# Side-chain swaps in a minibinder against the UPF0102 protein DRQ02_05245

The starting design was a helical minibinder of 80 residues, modelled with its first and third helices lying against the bacterial UPF0102 protein DRQ02_05245.

Target sequence: MTDEGKQPVASDRKATGNRGEELAAKFLLRKGFRILERNYRSRRGEIDIIARKGKTLDFVEVKTDRTGRFGAPKGWVTLRKQRQIAKMASKYLQEKSLVGVDLRFDVIGISLREGKPEIEHIENAFWTPNGK

Starting binder sequence: MEVDEQEVFEIFIRLLNRIARVFDEDFNEKNIEELRKAVRDEYKEAKEKFSGPLLEVFKEYIELALEVLDSYEKRIKKRQ

Backbone model:
Amino acid sequence: MTDEGKQPVASDRKATGNRGEELAAKFLLRKGFRILERNYRSRRGEIDIIARKGKTLDFVEVKTDRTGRFGAPKGWVTLRKQRQIAKMASKYLQEKSLVGVDLRFDVIGISLREGKPEIEHIENAFWTPNGK
Amino acid sequence: MEVDEQEVFEIFIRLLNRIARVFDEDFNEKNIEELRKAVRDEYKEAKEKFSGPLLEVFKEYIELALEVLDSYEKRIKKRQ
């Protein structure tokens, strides 16, 4: 009843991550994407958002940070995670029998500081190791 | 080292995209078999270029691509 939040609890940290994913989903909707999956899970891991716009089937990793702006995008998703997501994408194609699509692997960075959130969308993030 | 892993990964992504881009008018057994040959040819070339653990990773990617093609072929046959 009177949990004035004198100190953060574990649910507040999870709520921060959930807010980041919610902002990313809304950002994608504003860009004309339709959200197909959120928190798509398997034994091997999780894909944060799977979305579609026309022919583009977009597998999206969301990174949320409360401490400041992100650095260069090249280090946001490890090669191991990239491989995991791509393998899960191949299984998603099988499971949904999807054809006629262009696969894309994106990262959306959400910076949650005092004031307005800042969003950075990095398209085709996985195979640009040094970014341009 | 890490560059080689990225190269192998990029080939996988290109193969998956080539497979995923099959449109309805090209969704037939002949075109699926042509894609299967292309995937097998990539593996043949990779065996001459990569070895050891890197080749094992690439083999797994090839198997995943072939599994997608197998699922597409089953869908075609079921429609008939």

Binder helix 1 laid Phe9, Phe12, Ile13, Leu16 and Ala20 along a largely nonpolar target surface that included Ala86, Leu93, Leu103, Phe105 and Phe126. The following binder loop met target Val99 and Gly100, while helix 3 ran beside the target from Arg83 to Val99. All structures and outcomes described here came from computational prediction and assessment of the interface, not from measurement.

## Trial 1: V68T

The swap V68T, in binder helix 3, ranked lower than the starting design. Val68 had rested against target Ser90, whereas threonine formed hydrogen bonds to target Ser90 and Gln94. These bonds may not have repaid the cost of removing water from the new hydroxyl.

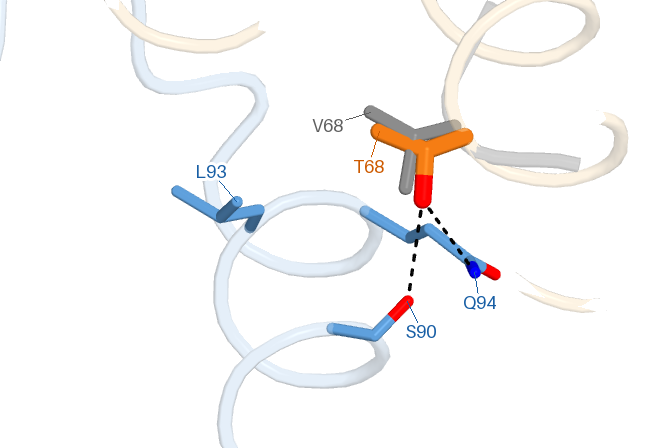
V68T near target Ser90, Leu93 and Gln94, with the old side chain in gray, the new one in orange and target residues in blue. Throughout, dashed lines are the polar contacts of just the one model drawn; some don't hold up in repeat predictions, and the text doesn't count them.

## Trial 2: Y61F

With Y61F, also in helix 3, predicted affinity fell sharply. Phenylalanine kept the tyrosine's contact with target Arg83. Binder Glu60 gained a salt bridge to that arginine, and binder Leu64 replaced Leu16 against target Ser90. The result suggested a role for the tyrosine hydroxyl, although the contacts did not reveal one.

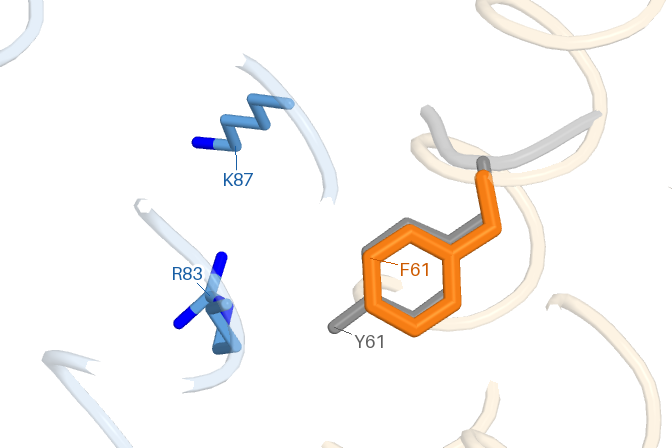
Y61F beside target Arg83 and Lys87.

## Trial 3: Y72W

The calculation disfavored Y72W. Late in binder helix 3, Tyr72 had touched target Val99 and hydrogen-bonded to the backbone of target Leu98. Tryptophan only grazed this region and lost the bond, and binder Arg75 lost its own bond to the target Ser97 backbone. The larger ring, lacking a hydroxyl, apparently suited this loop less well.

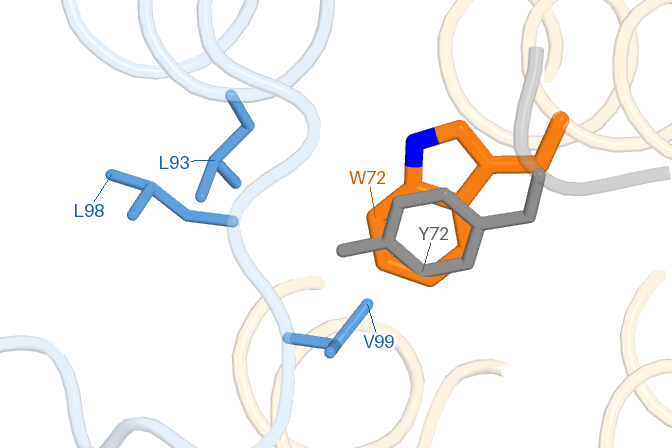
Y72W with target Leu93, Leu98 and Val99.

## Trial 4: E60M and L64V

When E60M and L64V were combined in helix 3, the modelled interface deteriorated greatly. Methionine lay against target Arg83 and Lys87 but could not keep the glutamate's salt bridge to Lys87. Valine contacted target Ser90, whereas leucine had reached Lys87, and the binder's pose shifted. Lost charge pairing, shorter reach or both could have been responsible.

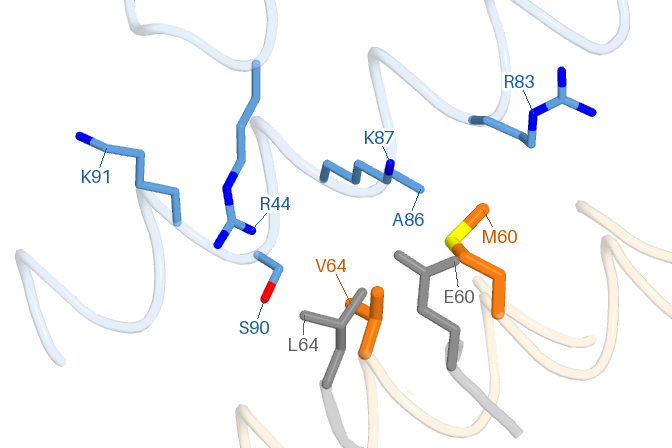
E60M and L64V among target residues including Arg44, Arg83, Lys87 and Ser90.

## Trial 5: E10R and R21K

The helix 1 pair E10R and R21K lowered predicted affinity. Binder Arg10 stayed against target Trp127 and also reached Pro129, while binder Lys21 preserved the salt bridge to target Asp102. The contacts offered no clear reason for the decline, and the starting design remained the current lead.

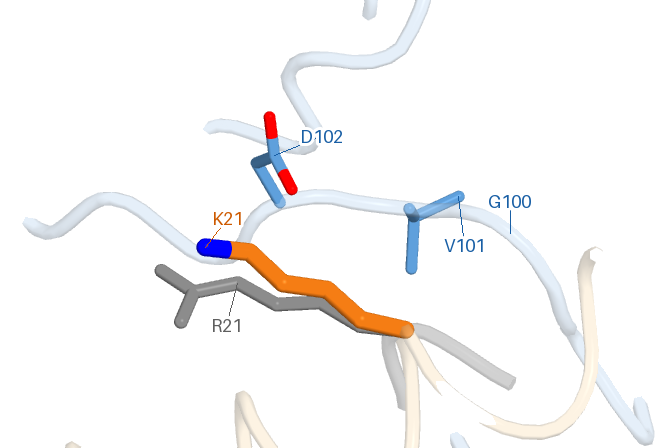
R21K near target Gly100, Val101 and Asp102.

## Trial 6: E10Q and N17H

The helix 1 pair E10Q and N17H raised predicted affinity, and both swaps entered the current lead. Glutamine retained the glutamate's contact with target Trp127. Histidine gave up the asparagine's hydrogen bond to the target Leu103 backbone, but touched both Leu103 and Trp127. A neutral amide and an added ring plausibly suited the tryptophan, though neither swap was tested alone.

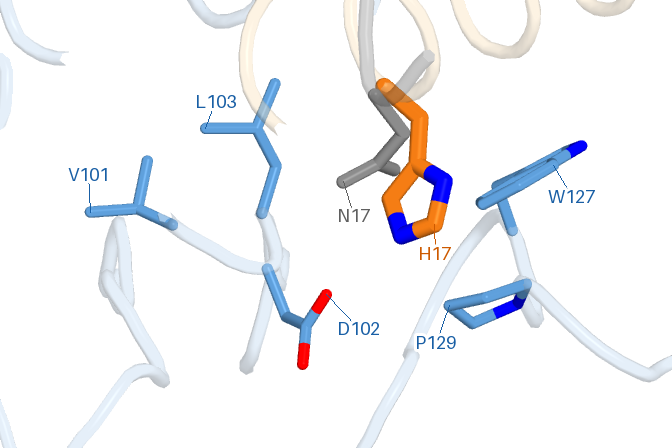
N17H with target Val101, Asp102, Leu103, Trp127 and Pro129.

## Trial 7: F9Y and A20V

Together, F9Y and A20V ranked far below the current lead. In helix 1, tyrosine lost the phenylalanine's contacts with target Leu79 and Arg83. Valine still touched target Leu93 and Leu103, but the alanine's backbone hydrogen bonds to target Gly100 and Val101 disappeared, as did the bond from binder Val22 to Gly100. The branched side chain may have held the backbones apart, although its effect could not be separated from the tyrosine's.

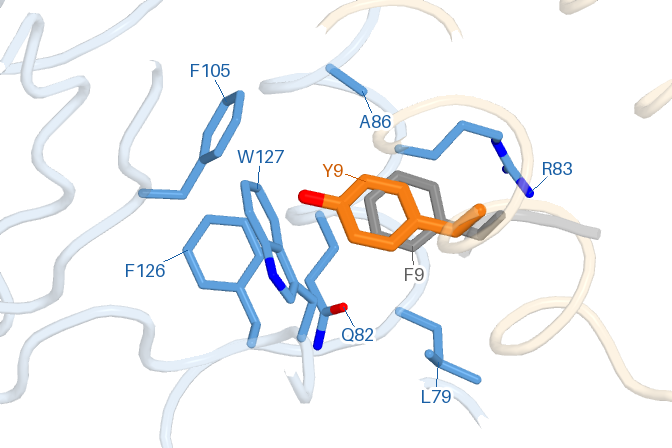
F9Y among target residues including Leu79, Gln82, Arg83, Ala86 and Phe126.

## Trial 8: Y61F

Y61F, now made in the lead carrying Gln10 and His17, was strongly disfavored by the calculation. Either ring lay against target Arg83 and Lys87, although binder Phe12 lost touch with Lys87 after the swap. The repeated penalty strengthened the case for the hydroxyl without explaining it.

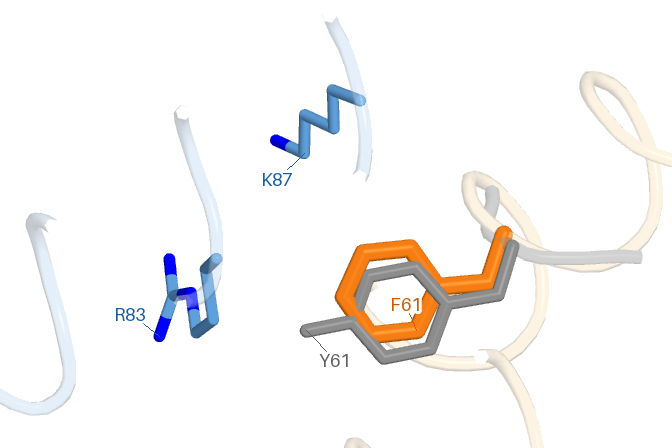
Y61F alongside target Arg83 and Lys87.

## Trial 9: V57H

V57H left predicted affinity essentially unchanged and was not kept. Neither valine nor histidine at this helix 3 position made a lasting contact with the target, which probably explained the tolerance.

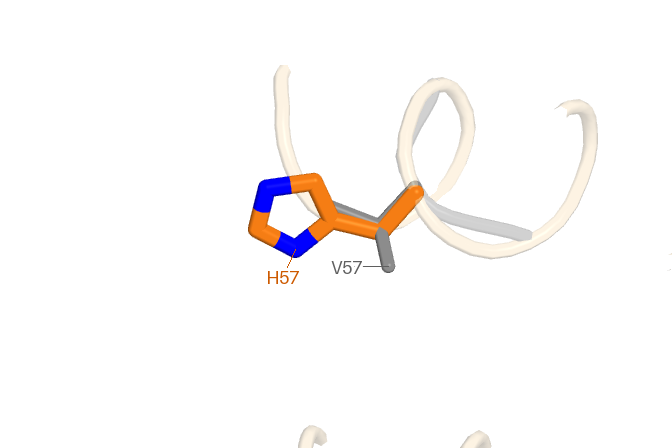
V57H, with no target residue near enough to be drawn.

## Trial 10: V57H and E67N

Combining V57H with E67N gave a design that ranked about level with the current lead, and neither swap was retained. Binder His57 only brushed target Arg83. Further along helix 3, asparagine exchanged the glutamate's salt bridge to target Lys91 for a faint contact with Gln94, suggesting that this bridge contributed little.

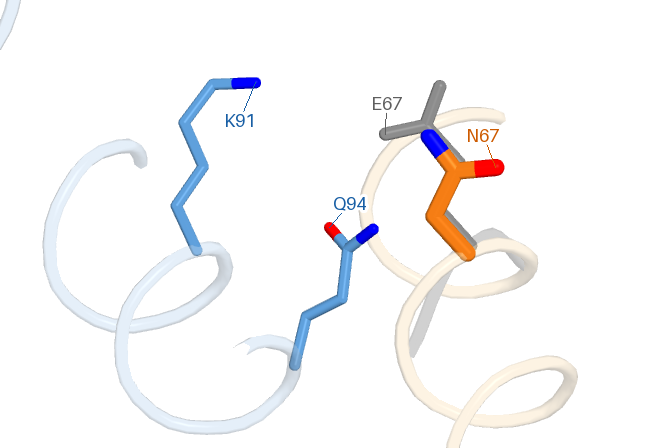
E67N near target Lys91 and Gln94.

## Trial 11: F9L

With F9L the modelled interface improved, and the swap joined the current lead. Leucine kept the contacts with target Gln82 and Arg83 but gave up those with Leu79, Ala86 and Phe126. Binder Ile13, a helical turn away, took over Ala86 and Phe126, while binder Tyr61 lost contact with Arg83. The smaller side chain may have let helix 1 settle more snugly around Ile13.

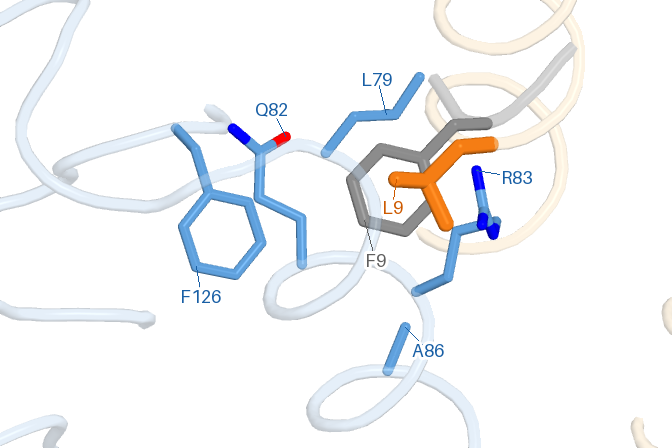
F9L with target Leu79, Gln82, Arg83, Ala86 and Phe126.

## Trial 12: D24P and F27L

The binder loop swaps D24P and F27L made no appreciable difference to the ranking and were not adopted. Proline leaned on target Val99, which aspartate had only skimmed, and leucine maintained the phenylalanine's contact there. Binder Phe23 lost touch with target Gly100, so small gains and losses may have cancelled.

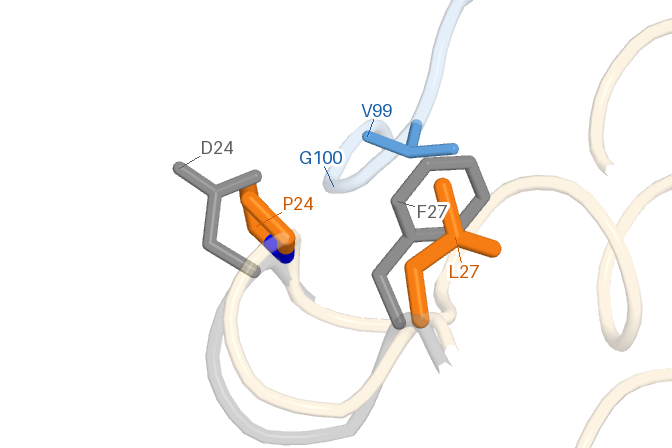
D24P and F27L beside target Val99 and Gly100.

## Trial 13: Y61T and S71A

Predicted affinity fell steeply with Y61T and S71A in helix 3. In the current lead, binder Tyr61 had contacted target Lys87, and binder Ser71 had contacted target Gln94. The variant could not be placed reliably on the target, so its contacts were unknown. The decline agreed with the earlier sensitivity of Tyr61, but S71A could also have contributed.

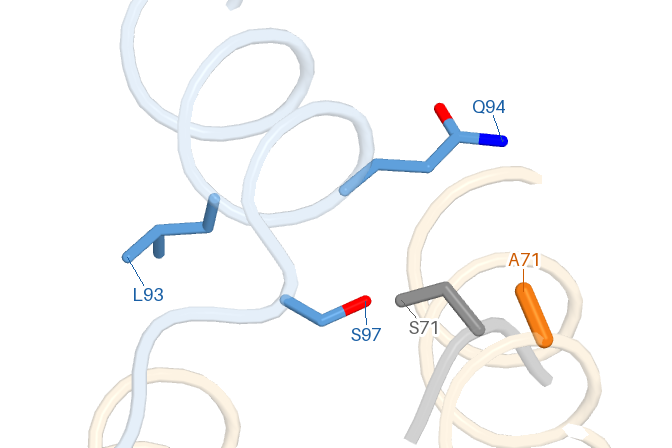
S71A, with the variant laid onto the earlier design's pose, near target Leu93, Gln94 and Ser97.

## Trial 14: E67N

On its own, E67N was neither favored nor disfavored by the calculation, and the lead stood. Binder Glu67 by now made only a glancing contact with target Gln94, and asparagine did likewise. Neighboring binder Val68 gained a contact with Gln94 without evident benefit.

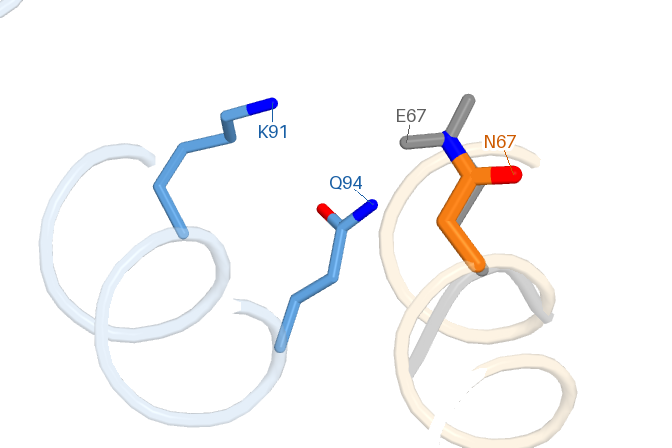
E67N alongside target Lys91 and Gln94.

## Trial 15: I13V and R14I

The helix 1 swaps I13V and R14I ranked about the same as the current lead and were not carried forward. Valine lost the isoleucine's contacts with target Ala86, Phe105 and Phe126, keeping Trp127 and adding Gly131. Binder Ile14 met target Gly131 and Lys132, whereas arginine had merely grazed Trp127. Binder Gln10 lost a hydrogen bond to the target backbone at Phe126, and binder His17 gained one at Pro129. New contacts along the target's tail may have offset the losses.

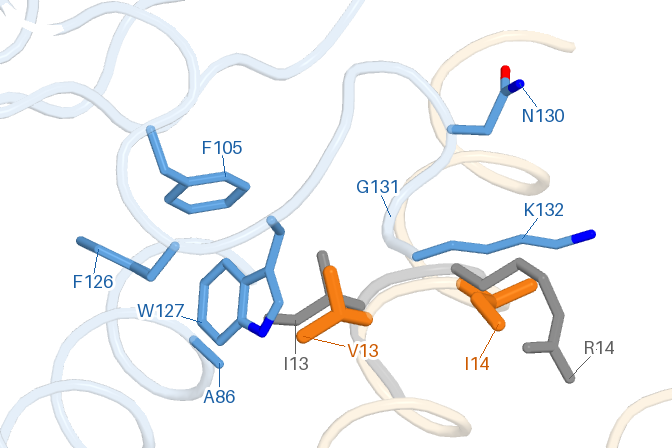
I13V and R14I with target residues including Phe105, Phe126, Trp127, Gly131 and Lys132.

## Trial 16: I13N and F27L

The modelled interface deteriorated with I13N and F27L. Binder Asn13 kept target Trp127 but lost Ala86, Phe105 and Phe126, and binder Leu27 held target Val99 more loosely than phenylalanine had. Because F27L had been tolerated alongside D24P, the likelier cause was a polar amide facing a nonpolar patch, without the tail contacts seen in trial 15.

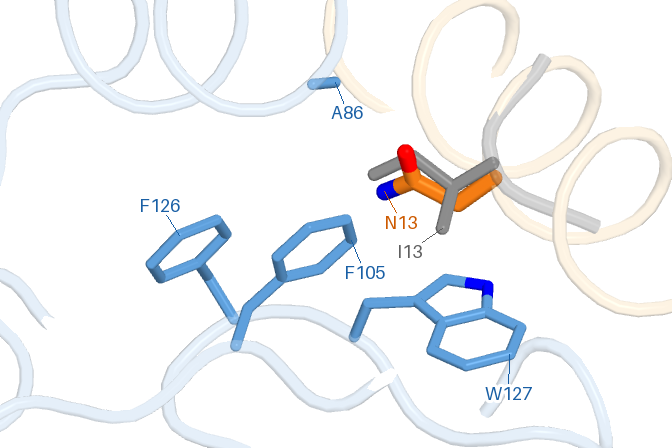
I13N near target Ala86, Phe105, Phe126 and Trp127.

## Trial 17: D24P

Predicted affinity held roughly steady with D24P alone, and the swap was not kept. Aspartate had lightly touched target Val99, while proline made no persistent target contact. Binder Phe23 also lost its contacts with target Lys55 and Gly100, which suggested that they were dispensable.

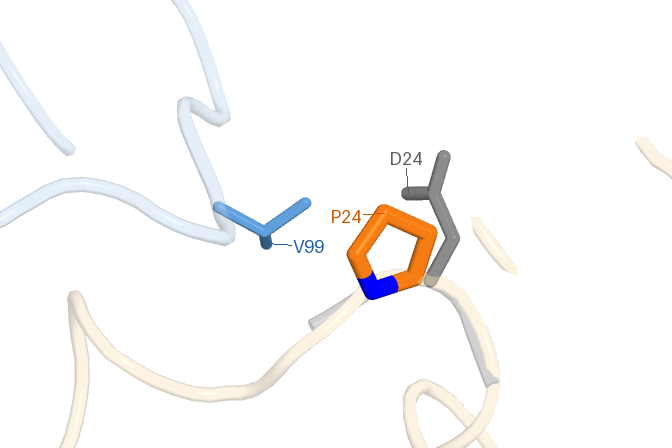
D24P beside target Val99.

## The final design

The best design was the lead from trial 11, carrying F9L, E10Q and N17H. It ranked far higher than the starting design, and its interface was predicted with confidence.

Final binder sequence: MEVDEQEVLQIFIRLLHRIARVFDEDFNEKNIEELRKAVRDEYKEAKEKFSGPLLEVFKEYIELALEVLDSYEKRIKKRQ

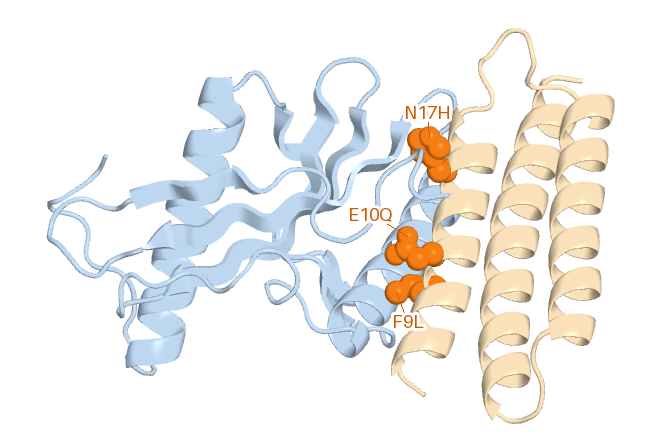
The whole final complex, with the target in pale blue, the binder in pale orange and the side chains changed by F9L, E10Q and N17H as orange spheres.

## What this target wants from a binder

On binder helix 1, the predictions favored leucine over phenylalanine at position 9, with nonpolar Ile13 covering target Ala86, Phe105 and Phe126, and the binder pair Gln10 and His17 against target Trp127. They also favored designs in which the small binder Ala20 and nearby Val22 hydrogen-bonded through their backbones to the target loop around Gly100.

On binder helix 3, the predictions favored tyrosine at position 61, since every variant lacking it ranked far lower. They also preferred nonpolar Val68 against target Ser90, and a tyrosine at 72 able to bond to the target Leu98 backbone. Acidic Glu60 and the longer aliphatic Leu64 were favored jointly beside target Lys87. Binder positions 24, 57 and 67 tolerated the swaps tried but yielded no gain.

The calculations argued against removing the binder's Tyr61 hydroxyl, adding a hydroxyl at 68 or enlarging the ring at 72. Less directly, paired swaps counted against a polar residue at 13, extra bulk at 9 and 20, and E10R with R21K. Overall, the predictions favored well-fitted side chains and close pairing with the target's loop backbone over simply adding size or polar groups.